The target is a YlxR family protein from Geodermatophilaceae.

Target sequence: MLSDGVPHARTAAAGEEGSRVNPRTCIGCRRTADASELIRIVVDAADPGLVRVDLRRRLPGRGAHLHPTATCLEAATRKRAFVRALRTGSPVRTAEVERYVAEAHSSPTSNRDPIGDGSR

Starting nanobody, numbered sequentially along its chain: QVQLVETGGGLVQPGGSLRLSCTASGFTFGDRFMTWYRQAPGKQRELVAVIFSEYGYTNYTDSVRGRFTISRDNTKNMVYLQMNSLKPEDTAVYYCNVYNSDSWGQGTQVTVSS

Predicted structure:
């Protein structure tokens, strides 16, 4: 009778954690996520005031990462995280990032980006 | 302290139009994302529209897309909601807010009824 007192607790679904192969920190929320959940952003090679969205991770230069959500974009904008993370030394234009995030929210019926009304 | 004042509500027939205004004060307006919400009787408050920073990108809930337009005037600290082709299901109290804020104004009533 060996089942009595057996402390076997199988810890959960390692498969989900095994998919996080390239961790990156989101500059908006400051949490680490797999790179596949984030967009890479870089300063344009020819225009040091322009921030580009680098979906294919092909653009040269220092990159930063962001959840493509209104919550994380708002936090990054408010906290001036683009300038800090990209080390530009001066303000940058983020219109391409805003356009991308706005288009990613084109299906609001799914409500995938929790819009913080603050009430619970 | 953040203050939000909504105006422009009223009674309108189906198919009509209204323009809501929101005056905002107590914070730096220009780069904040601004929103409109609505709450119908017996229902939870729901997001209607969002306008991102000064670049002016926007998004809408599906039920109002193509009928409602959110806009802003940073020189006046104003946010607007142009509502066209109004339907009875648009009847609600409308609120503006700063994105991700728990500060609320009193709202403005919109009633769409024949």
């Amino acid at each position: 009778m060996l089942s009595d007192g057996v402390p076997h607790a199988r810890t959960a679904a390692a498969g989900e954690e095994g998919s996080r192969v390239n961790p990156r920190t989101c500059i908006g929320c400051r949490r680490t996520a797999d790179a596949s959940e984030l967009i890479r952003i870089v300063v344009d090679a020819a225009d040091p005031g322009l921030v580009r969205v680098d979906l294919r991770r092909r653009l040269p230069g220092r990159g930063a990462h962001l959840h493509p959500t209104a919550t994380c974009l708002e936090a990054a904008t408010r906290k001036r995280a683009f300038v800090r993370a990209l080390r530009t030394g001066s303000p940058v234009r983020t219109a391409e990032v805003e356009r991308y995030v706005a288009e990613a929210h084109s299906s609001p019926t799914s409500n995938r980006d929790p819009i913080g009304d603050g009430s619970r | 302290q953040v203050q939000l004042v909504e105006t422009g509500g009223g009674l309108v027939q189906p198919g009509g139009s209204l323009r809501l205004s929101c005056t905002a004060s107590g914070f730096t307006f220009g780069d904040r994302f601004m929103t409109w919400y609505r709450q119908a009787p017996g229902k939870q408050r729901e997001l209607v529209a969002v306008i991102f920073s000064e670049y002016g990108y926007t998004n809408y809930t599906d039920s109002v897309r193509g009928r409602f337009t959110i806009s802003r005037d940073n020189t006046k600290n104003m946010v607007y909601l142009q509502m066209n082709s109004l339907k009875p299901e648009d009847t609600a109290v409308y609120y503006c807010n700063v994105y991700n804020s728990d500060s609320w104004g009193q709202g403005t009533q919109v009633t769409v009824s024949s």

Every structure and binding effect described here is computed rather than measured.

Q: The first mutant swaps the nanobody's tyrosine 57 to asparagine and aspartate 102 to leucine. Tyr57, in the CDR2 loop, rests on the target's Ala95, Glu98 and Arg99, while Asp102, in CDR3, grazes its Asp117. Does this qualify as an improvement in binding?

A: It doesn't; predicted binding falls sharply, and the starting design remains the parent, the best so far. No reliable pose emerges. Losing the ring that covers a target helix may be costly, but the two swaps cannot be separated.

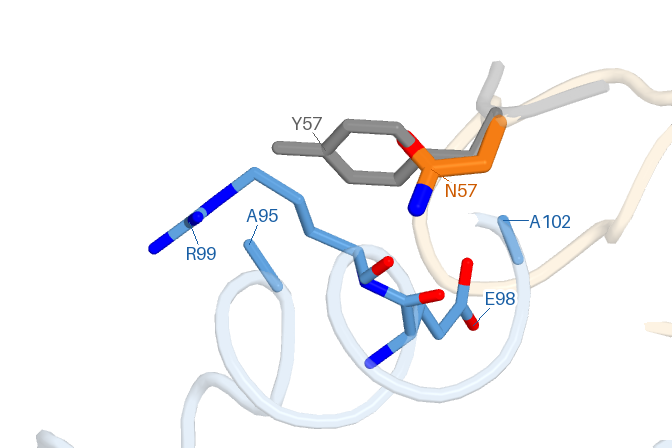
Tyrosine 57 to asparagine is laid onto the parent's pose, with the old side chain gray, the new one orange, and target Ala95, Glu98, Arg99 and Ala102 blue. The close-ups each come from a single predicted structure, whose polar contacts are dashed; some don't hold up in repeat predictions, and the text doesn't count them.

Q: The nanobody's Ser53, in CDR2, hydrogen bonds to target Glu98. Is binding worse or better with serine 53 to threonine?

A: Far worse, by prediction, and the complex cannot be modelled with confidence. Threonine keeps the hydroxyl, so its extra methyl group may crowd the site or bend the loop.

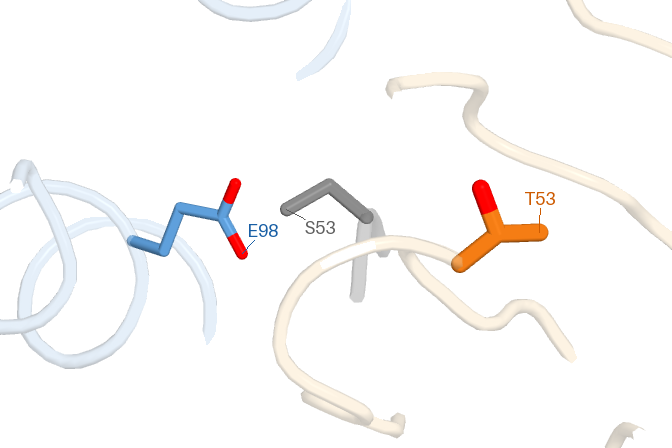
Serine 53 to threonine is overlaid on the parent's pose beside target Glu98.

Q: Would serine 53 to arginine, with tyrosine 57 to asparagine, tighten or loosen the grip? Both original residues meet target Glu98, and the tyrosine also covers the target's Ala95 and Arg99.

A: Loosen it greatly, the prediction says, leaving no dependable pose. Arginine could in principle pair with glutamate, but it may be too bulky here, and the missing tyrosine ring could matter as much.

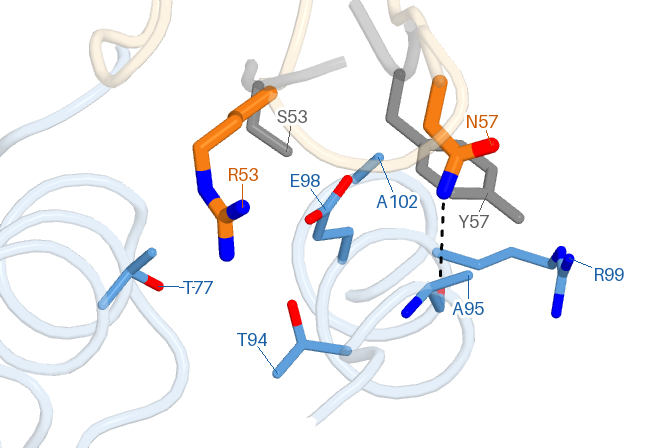
Serine 53 to arginine and tyrosine 57 to asparagine appear with target residues including Ala95, Glu98 and Arg99.

Q: In CDR1, Phe33 lies against target Leu73 and Glu74. If only stronger binders are worth keeping, does phenylalanine 33 to arginine qualify?

A: It doesn't; computed binding drops steeply, and the nanobody's placement is uncertain. Despite the nearby glutamate, this partly greasy patch probably accommodates a long, charged side chain poorly.

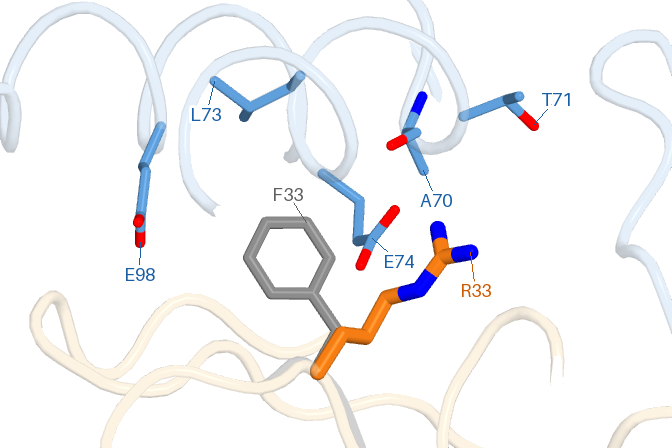
Phenylalanine 33 to arginine is set on the parent's pose near target Ala70, Leu73 and Glu74.

Q: Is binding worse or better with glutamate 54 to arginine and tyrosine 99 to leucine? Glu54, in CDR2, has no lasting target contact. Tyr99, in CDR3, touches target Ala70, Thr71, Glu74 and Ile115 and hydrogen bonds to that threonine.

A: Better, as modelled, and this mutant becomes the parent. In a shifted pose, Leu99 keeps target Ala70 and Glu74, while Arg54 only brushes target Val92. The nanobody's Asn100 now leans on target Glu74, and its Tyr57 leaves target Ala95. A smaller side chain at 99 may let CDR3 settle, and reversing the charge at 54 may suit a site bearing several glutamates. Either swap, or both, could be responsible.

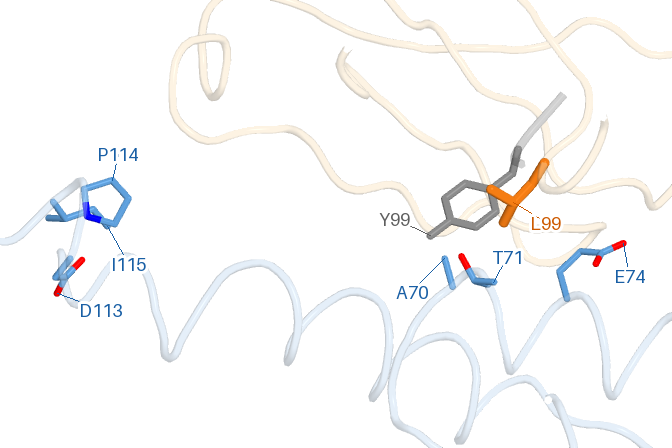
Tyrosine 99 to leucine is shown with target Ala70, Thr71, Glu74 and Ile115.

Q: The parent's Phe33 still lies against target Leu73 and Glu74. Would phenylalanine 33 to isoleucine tighten or loosen the grip?

A: Loosen it, by prediction, so the parent stays. The pose moves, and Ile33 meets target Ala70 and Glu74, with a backbone hydrogen bond to the latter. Nanobody Arg54, Tyr55 and Asn59 gain contacts, but Ser53 loses its hydrogen bonds to target Glu98, and Asn100 its bond to target Glu74. In this parent, the gains apparently fail to repay the losses.

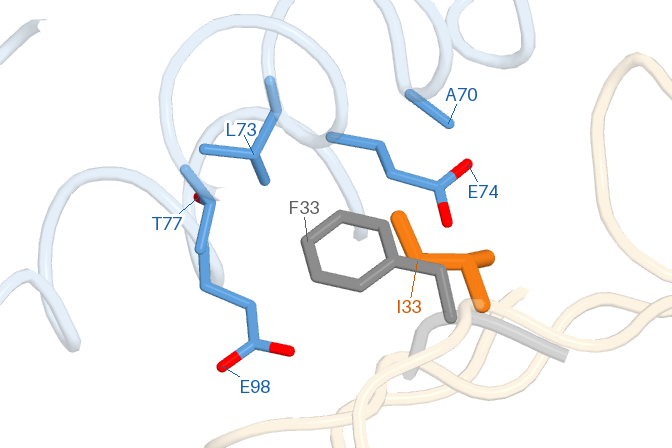
Phenylalanine 33 to isoleucine is shown among target Ala70, Leu73, Glu74 and Thr77.

Q: In CDR2, Phe52 nestles among target Ala70, Leu73, Glu98, Val101 and Ala102, and Tyr57 lies on target Glu98 and Arg99. Does phenylalanine 52 to leucine, with tyrosine 57 to glutamate, earn a place?

A: It doesn't; predicted binding is far weaker, with no trustworthy pose. Leucine may underfill the hollow between the target's helices, and the new glutamate may be repelled by target Glu98.

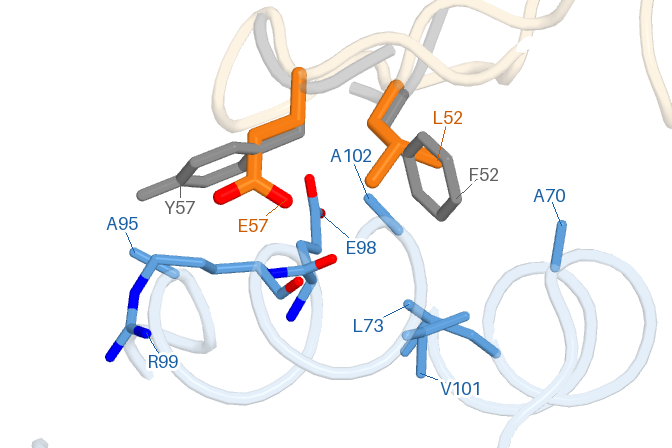
Phenylalanine 52 to leucine and tyrosine 57 to glutamate are laid onto the parent's pose near target Leu73, Glu98, Arg99 and Val101.

Q: Asn100, in CDR3, hydrogen bonds to the backbone of target Thr71, and both touches and bonds to target Glu74. Is binding worse or better with asparagine 100 to aspartate?

A: Worse, as computed. Asp100 bonds to target Thr71 but gives up Glu74, plausibly because like charges repel. As the pose shifts, nanobody Leu99 also leaves that glutamate, although Arg32 and Phe33 make new contacts with it. The parent is retained.

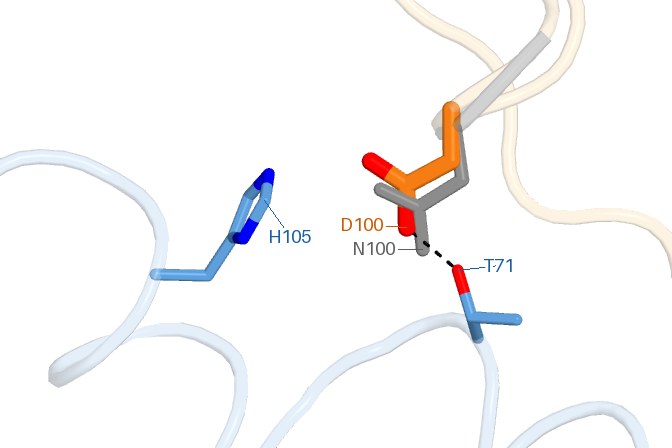
Asparagine 100 to aspartate appears with target Thr71 and His105, the parent laid onto the mutant's pose.

Q: Thr58, in CDR2, only skims target Ala102. Would threonine 58 to serine tighten or loosen the grip?

A: Neither, likely; predicted binding is about the same, and the parent keeps threonine. The pose shifts, yet Ser58 skims the same alanine, suggesting that the lost methyl group contributes little.

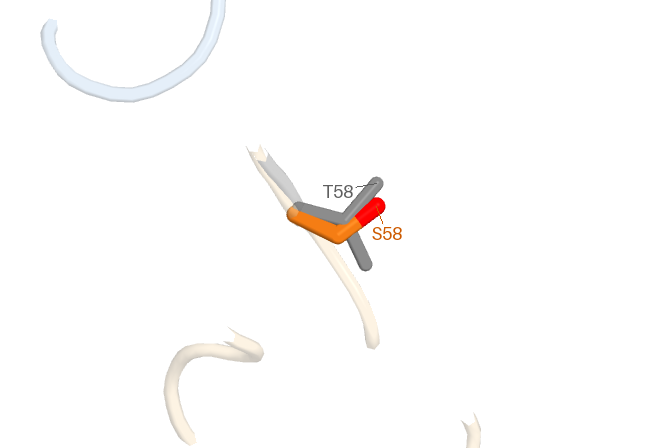
Threonine 58 to serine is shown with the parent laid onto the mutant's pose and no target residue near enough to draw.

Q: Does phenylalanine 52 to aspartate, with asparagine 59 to leucine, qualify as a gain? Phe52 sits between the target's helices, and Asn59, also in CDR2, rests against target His105.

A: It doesn't; modelled binding falls a long way, and no convincing pose is found. Burying a charge beside target Leu73 and Val101 is a likely penalty, though losing the polar side chain at 59 may add to it.

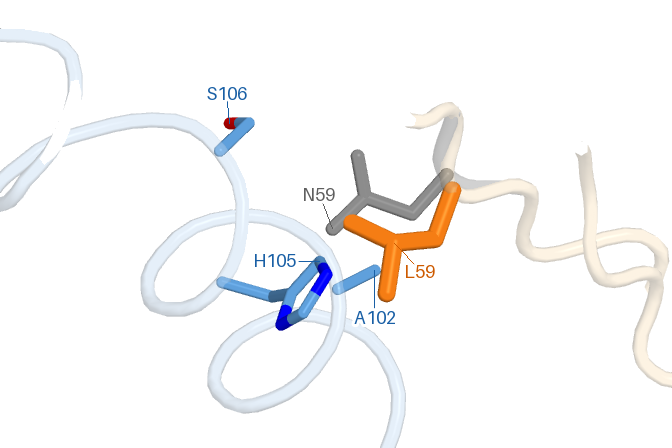
Asparagine 59 to leucine is overlaid on the parent's pose by target Ala102, His105 and Ser106.

Q: Tyr55, in CDR2, covers target Thr94, Ala95 and Glu98 and hydrogen bonds to the threonine's backbone. Is binding worse or better with tyrosine 55 to glycine?

A: Much worse, by prediction, with the pose left in doubt. Glycine offers neither ring nor hydroxyl, and it probably makes the loop floppier too.

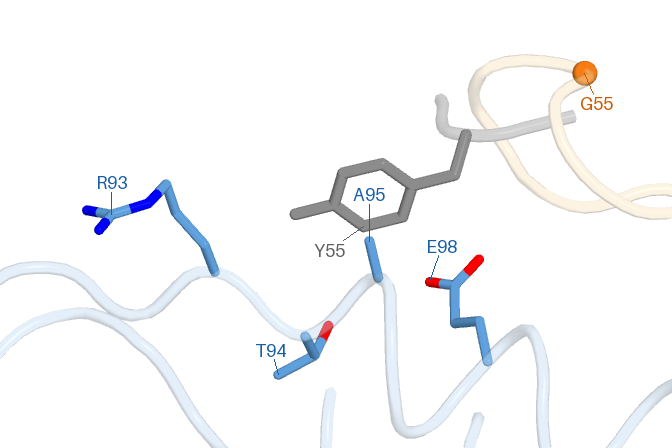
Tyrosine 55 to glycine is set on the parent's pose near target Arg93, Thr94, Ala95 and Glu98.

Q: Would phenylalanine 33 to asparagine, with tyrosine 57 to histidine, tighten or loosen the grip? Phe33 contacts target Leu73 and Glu74, and Tyr57 contacts target Glu98 and Arg99.

A: Loosen it considerably, as computed. In a shifted pose, Asn33 hydrogen bonds to target Glu74, while His57 lies on target Ala95, Glu98 and Arg99 and bonds to Glu98. Nanobody Ser53 loses its bonds to target Glu98, and Leu99 leaves target Glu74. The new polar contacts may not make up for the lost nonpolar surface.

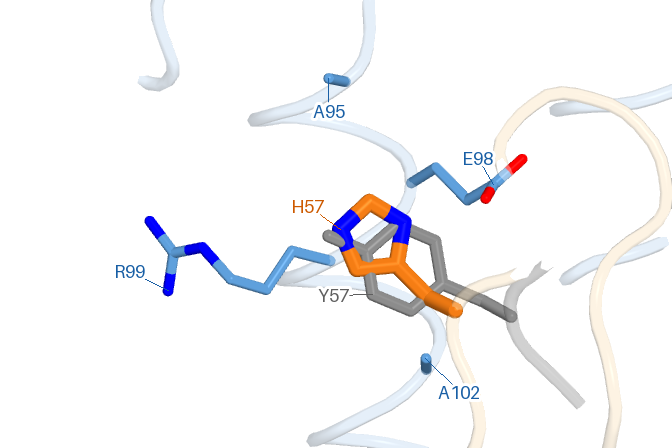
Tyrosine 57 to histidine is shown against target Ala95, Glu98, Arg99 and Ala102.

Q: Phe33 rests on target Leu73 and Glu74, and Asn100 bonds to target Thr71 and Glu74. Does phenylalanine 33 to isoleucine, together with asparagine 100 to aspartate, make the cut?

A: It does; predicted binding goes up, and both swaps enter the parent, although each alone is unfavorable. With the pose adjusted, Ile33 meets target Ala70 and Glu74, forming a backbone hydrogen bond to the glutamate. Asp100 both bonds to and presses on target Thr71. Nanobody Arg32 settles against target Glu74, and Arg54 reaches target Thr77 and makes a backbone bond to target Glu98 as Ser53 loses its bonds there. The swaps may favor a shared arrangement, though the contacts do not fully explain the reversal.

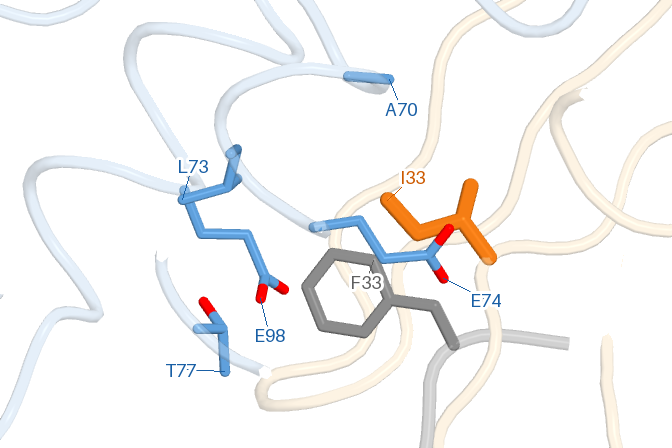
Phenylalanine 33 to isoleucine appears with target Ala70, Leu73, Glu74, Thr77 and Glu98.

Q: Thr35, in CDR1, makes no consistent contact with the target. Is binding worse or better with threonine 35 to tyrosine?

A: Better, the prediction says, and the swap joins the parent. The pose shifts, and Tyr35 lies against target His105 and hydrogen bonds to it. The longer side chain seems to span a gap that threonine cannot, supplying both a flat ring and a polar tip.

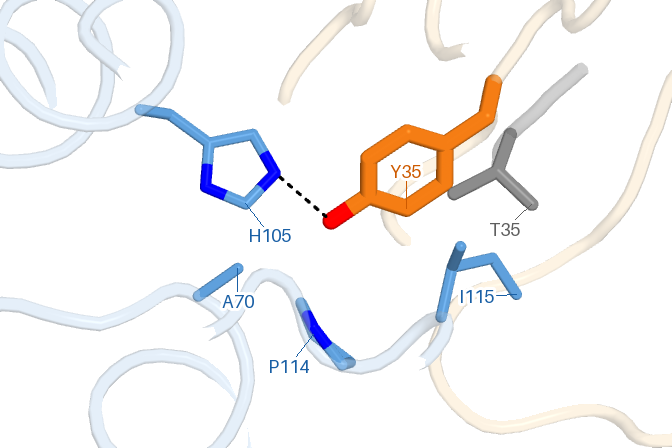
Threonine 35 to tyrosine is shown with target Ala70, His105, Pro114 and Ile115.

Q: Ile33 touches target Ala70 and makes a backbone bond to target Glu74, and Leu99 rests on both. Would isoleucine 33 to phenylalanine, with leucine 99 to tyrosine, tighten or loosen the grip?

A: Loosen it severely, by prediction, and no pose is reliable, so the parent stands. Both rings fit in the starting design, which suggests that the surroundings matter: they may now crowd the nanobody's Tyr35 or conflict with the altered pose.

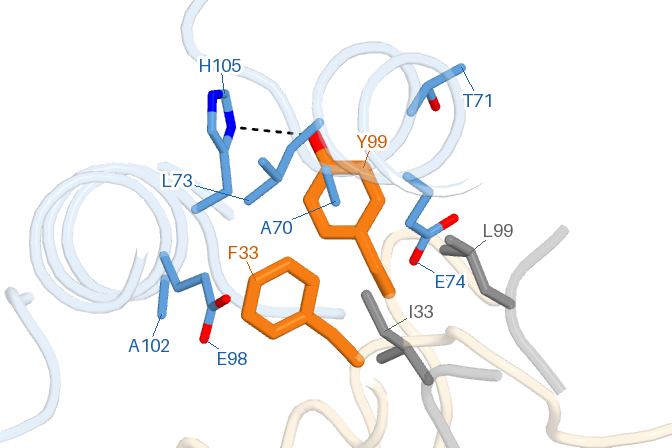
Isoleucine 33 to phenylalanine and leucine 99 to tyrosine are laid onto the parent's pose near target Ala70, Thr71, Leu73 and Glu74.

Q: Arg54 makes a backbone hydrogen bond to target Glu98, and Leu99 sits on target Ala70 and Glu74. Does arginine 54 to tryptophan, with leucine 99 to arginine, qualify as an improvement?

A: It doesn't; computed binding drops heavily, and the parent is kept. In a shifted pose, Trp54 retains the backbone bond and touches target Thr77, but Arg99 merely grazes target Ala70, Thr71 and Glu74. Nanobody Val50 leaves target His105, Asp100 loses its bond to target Thr71, and Arg32 presses against the like-charged target Arg78. Lost leucine packing is a plausible cause, though tryptophan may share the blame.

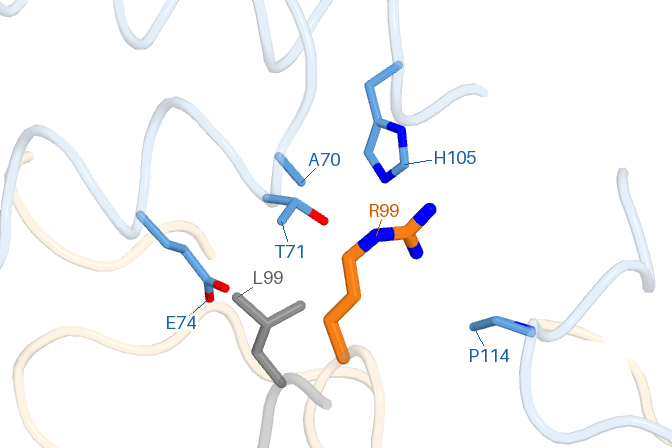
Leucine 99 to arginine is shown with target Ala70, Thr71, Glu74 and His105.

Q: Which design comes out best overall?

A: The one carrying phenylalanine 33 to isoleucine, threonine 35 to tyrosine, glutamate 54 to arginine, tyrosine 99 to leucine and asparagine 100 to aspartate. It is predicted to bind far better than the start, with a confidently modelled interface.

Its sequence: QVQLVETGGGLVQPGGSLRLSCTASGFTFGDRIMYWYRQAPGKQRELVAVIFSRYGYTNYTDSVRGRFTISRDNTKNMVYLQMNSLKPEDTAVYYCNVLDSDSWGQGTQVTVSS

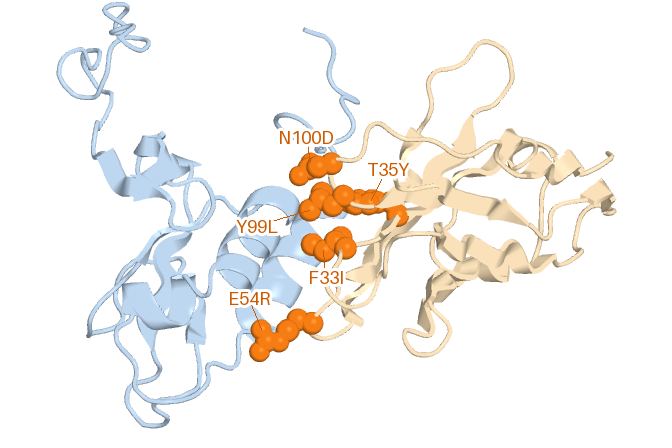
The whole final complex shows the target in pale blue and the nanobody in pale orange, with side chains that differ from the start as orange spheres.

Q: What does this target want from a binder?

A: The predictions favor an aromatic CDR2: Phe52 between the target's helices, and Tyr55 and Tyr57 around target Ala95 and Glu98, with backbone hydrogen bonds holding that glutamate. They favor a small serine at 53, even once its own bond is gone, while position 58 accepts serine or threonine. Nearby, Tyr35 and Val50 engage target His105, and Asn59 bonds to the target's backbone.

Around target Ala70 and Glu74, the favored side chains are the compact, nonpolar Ile33 and Leu99, with Arg32 forming a salt bridge to the glutamate and Asp100 bonding to target Thr71. Ile33 and Asp100 help only as a pair, and the benefit of Leu99 is not separated from that of Arg54.

The predictions argue against stripping the CDR2 rings, enlarging residue 53, or placing arginine at 33. Asparagine at 33, arginine at 99 and acids at 52 or 57 also look unpromising, though each is seen only alongside another swap.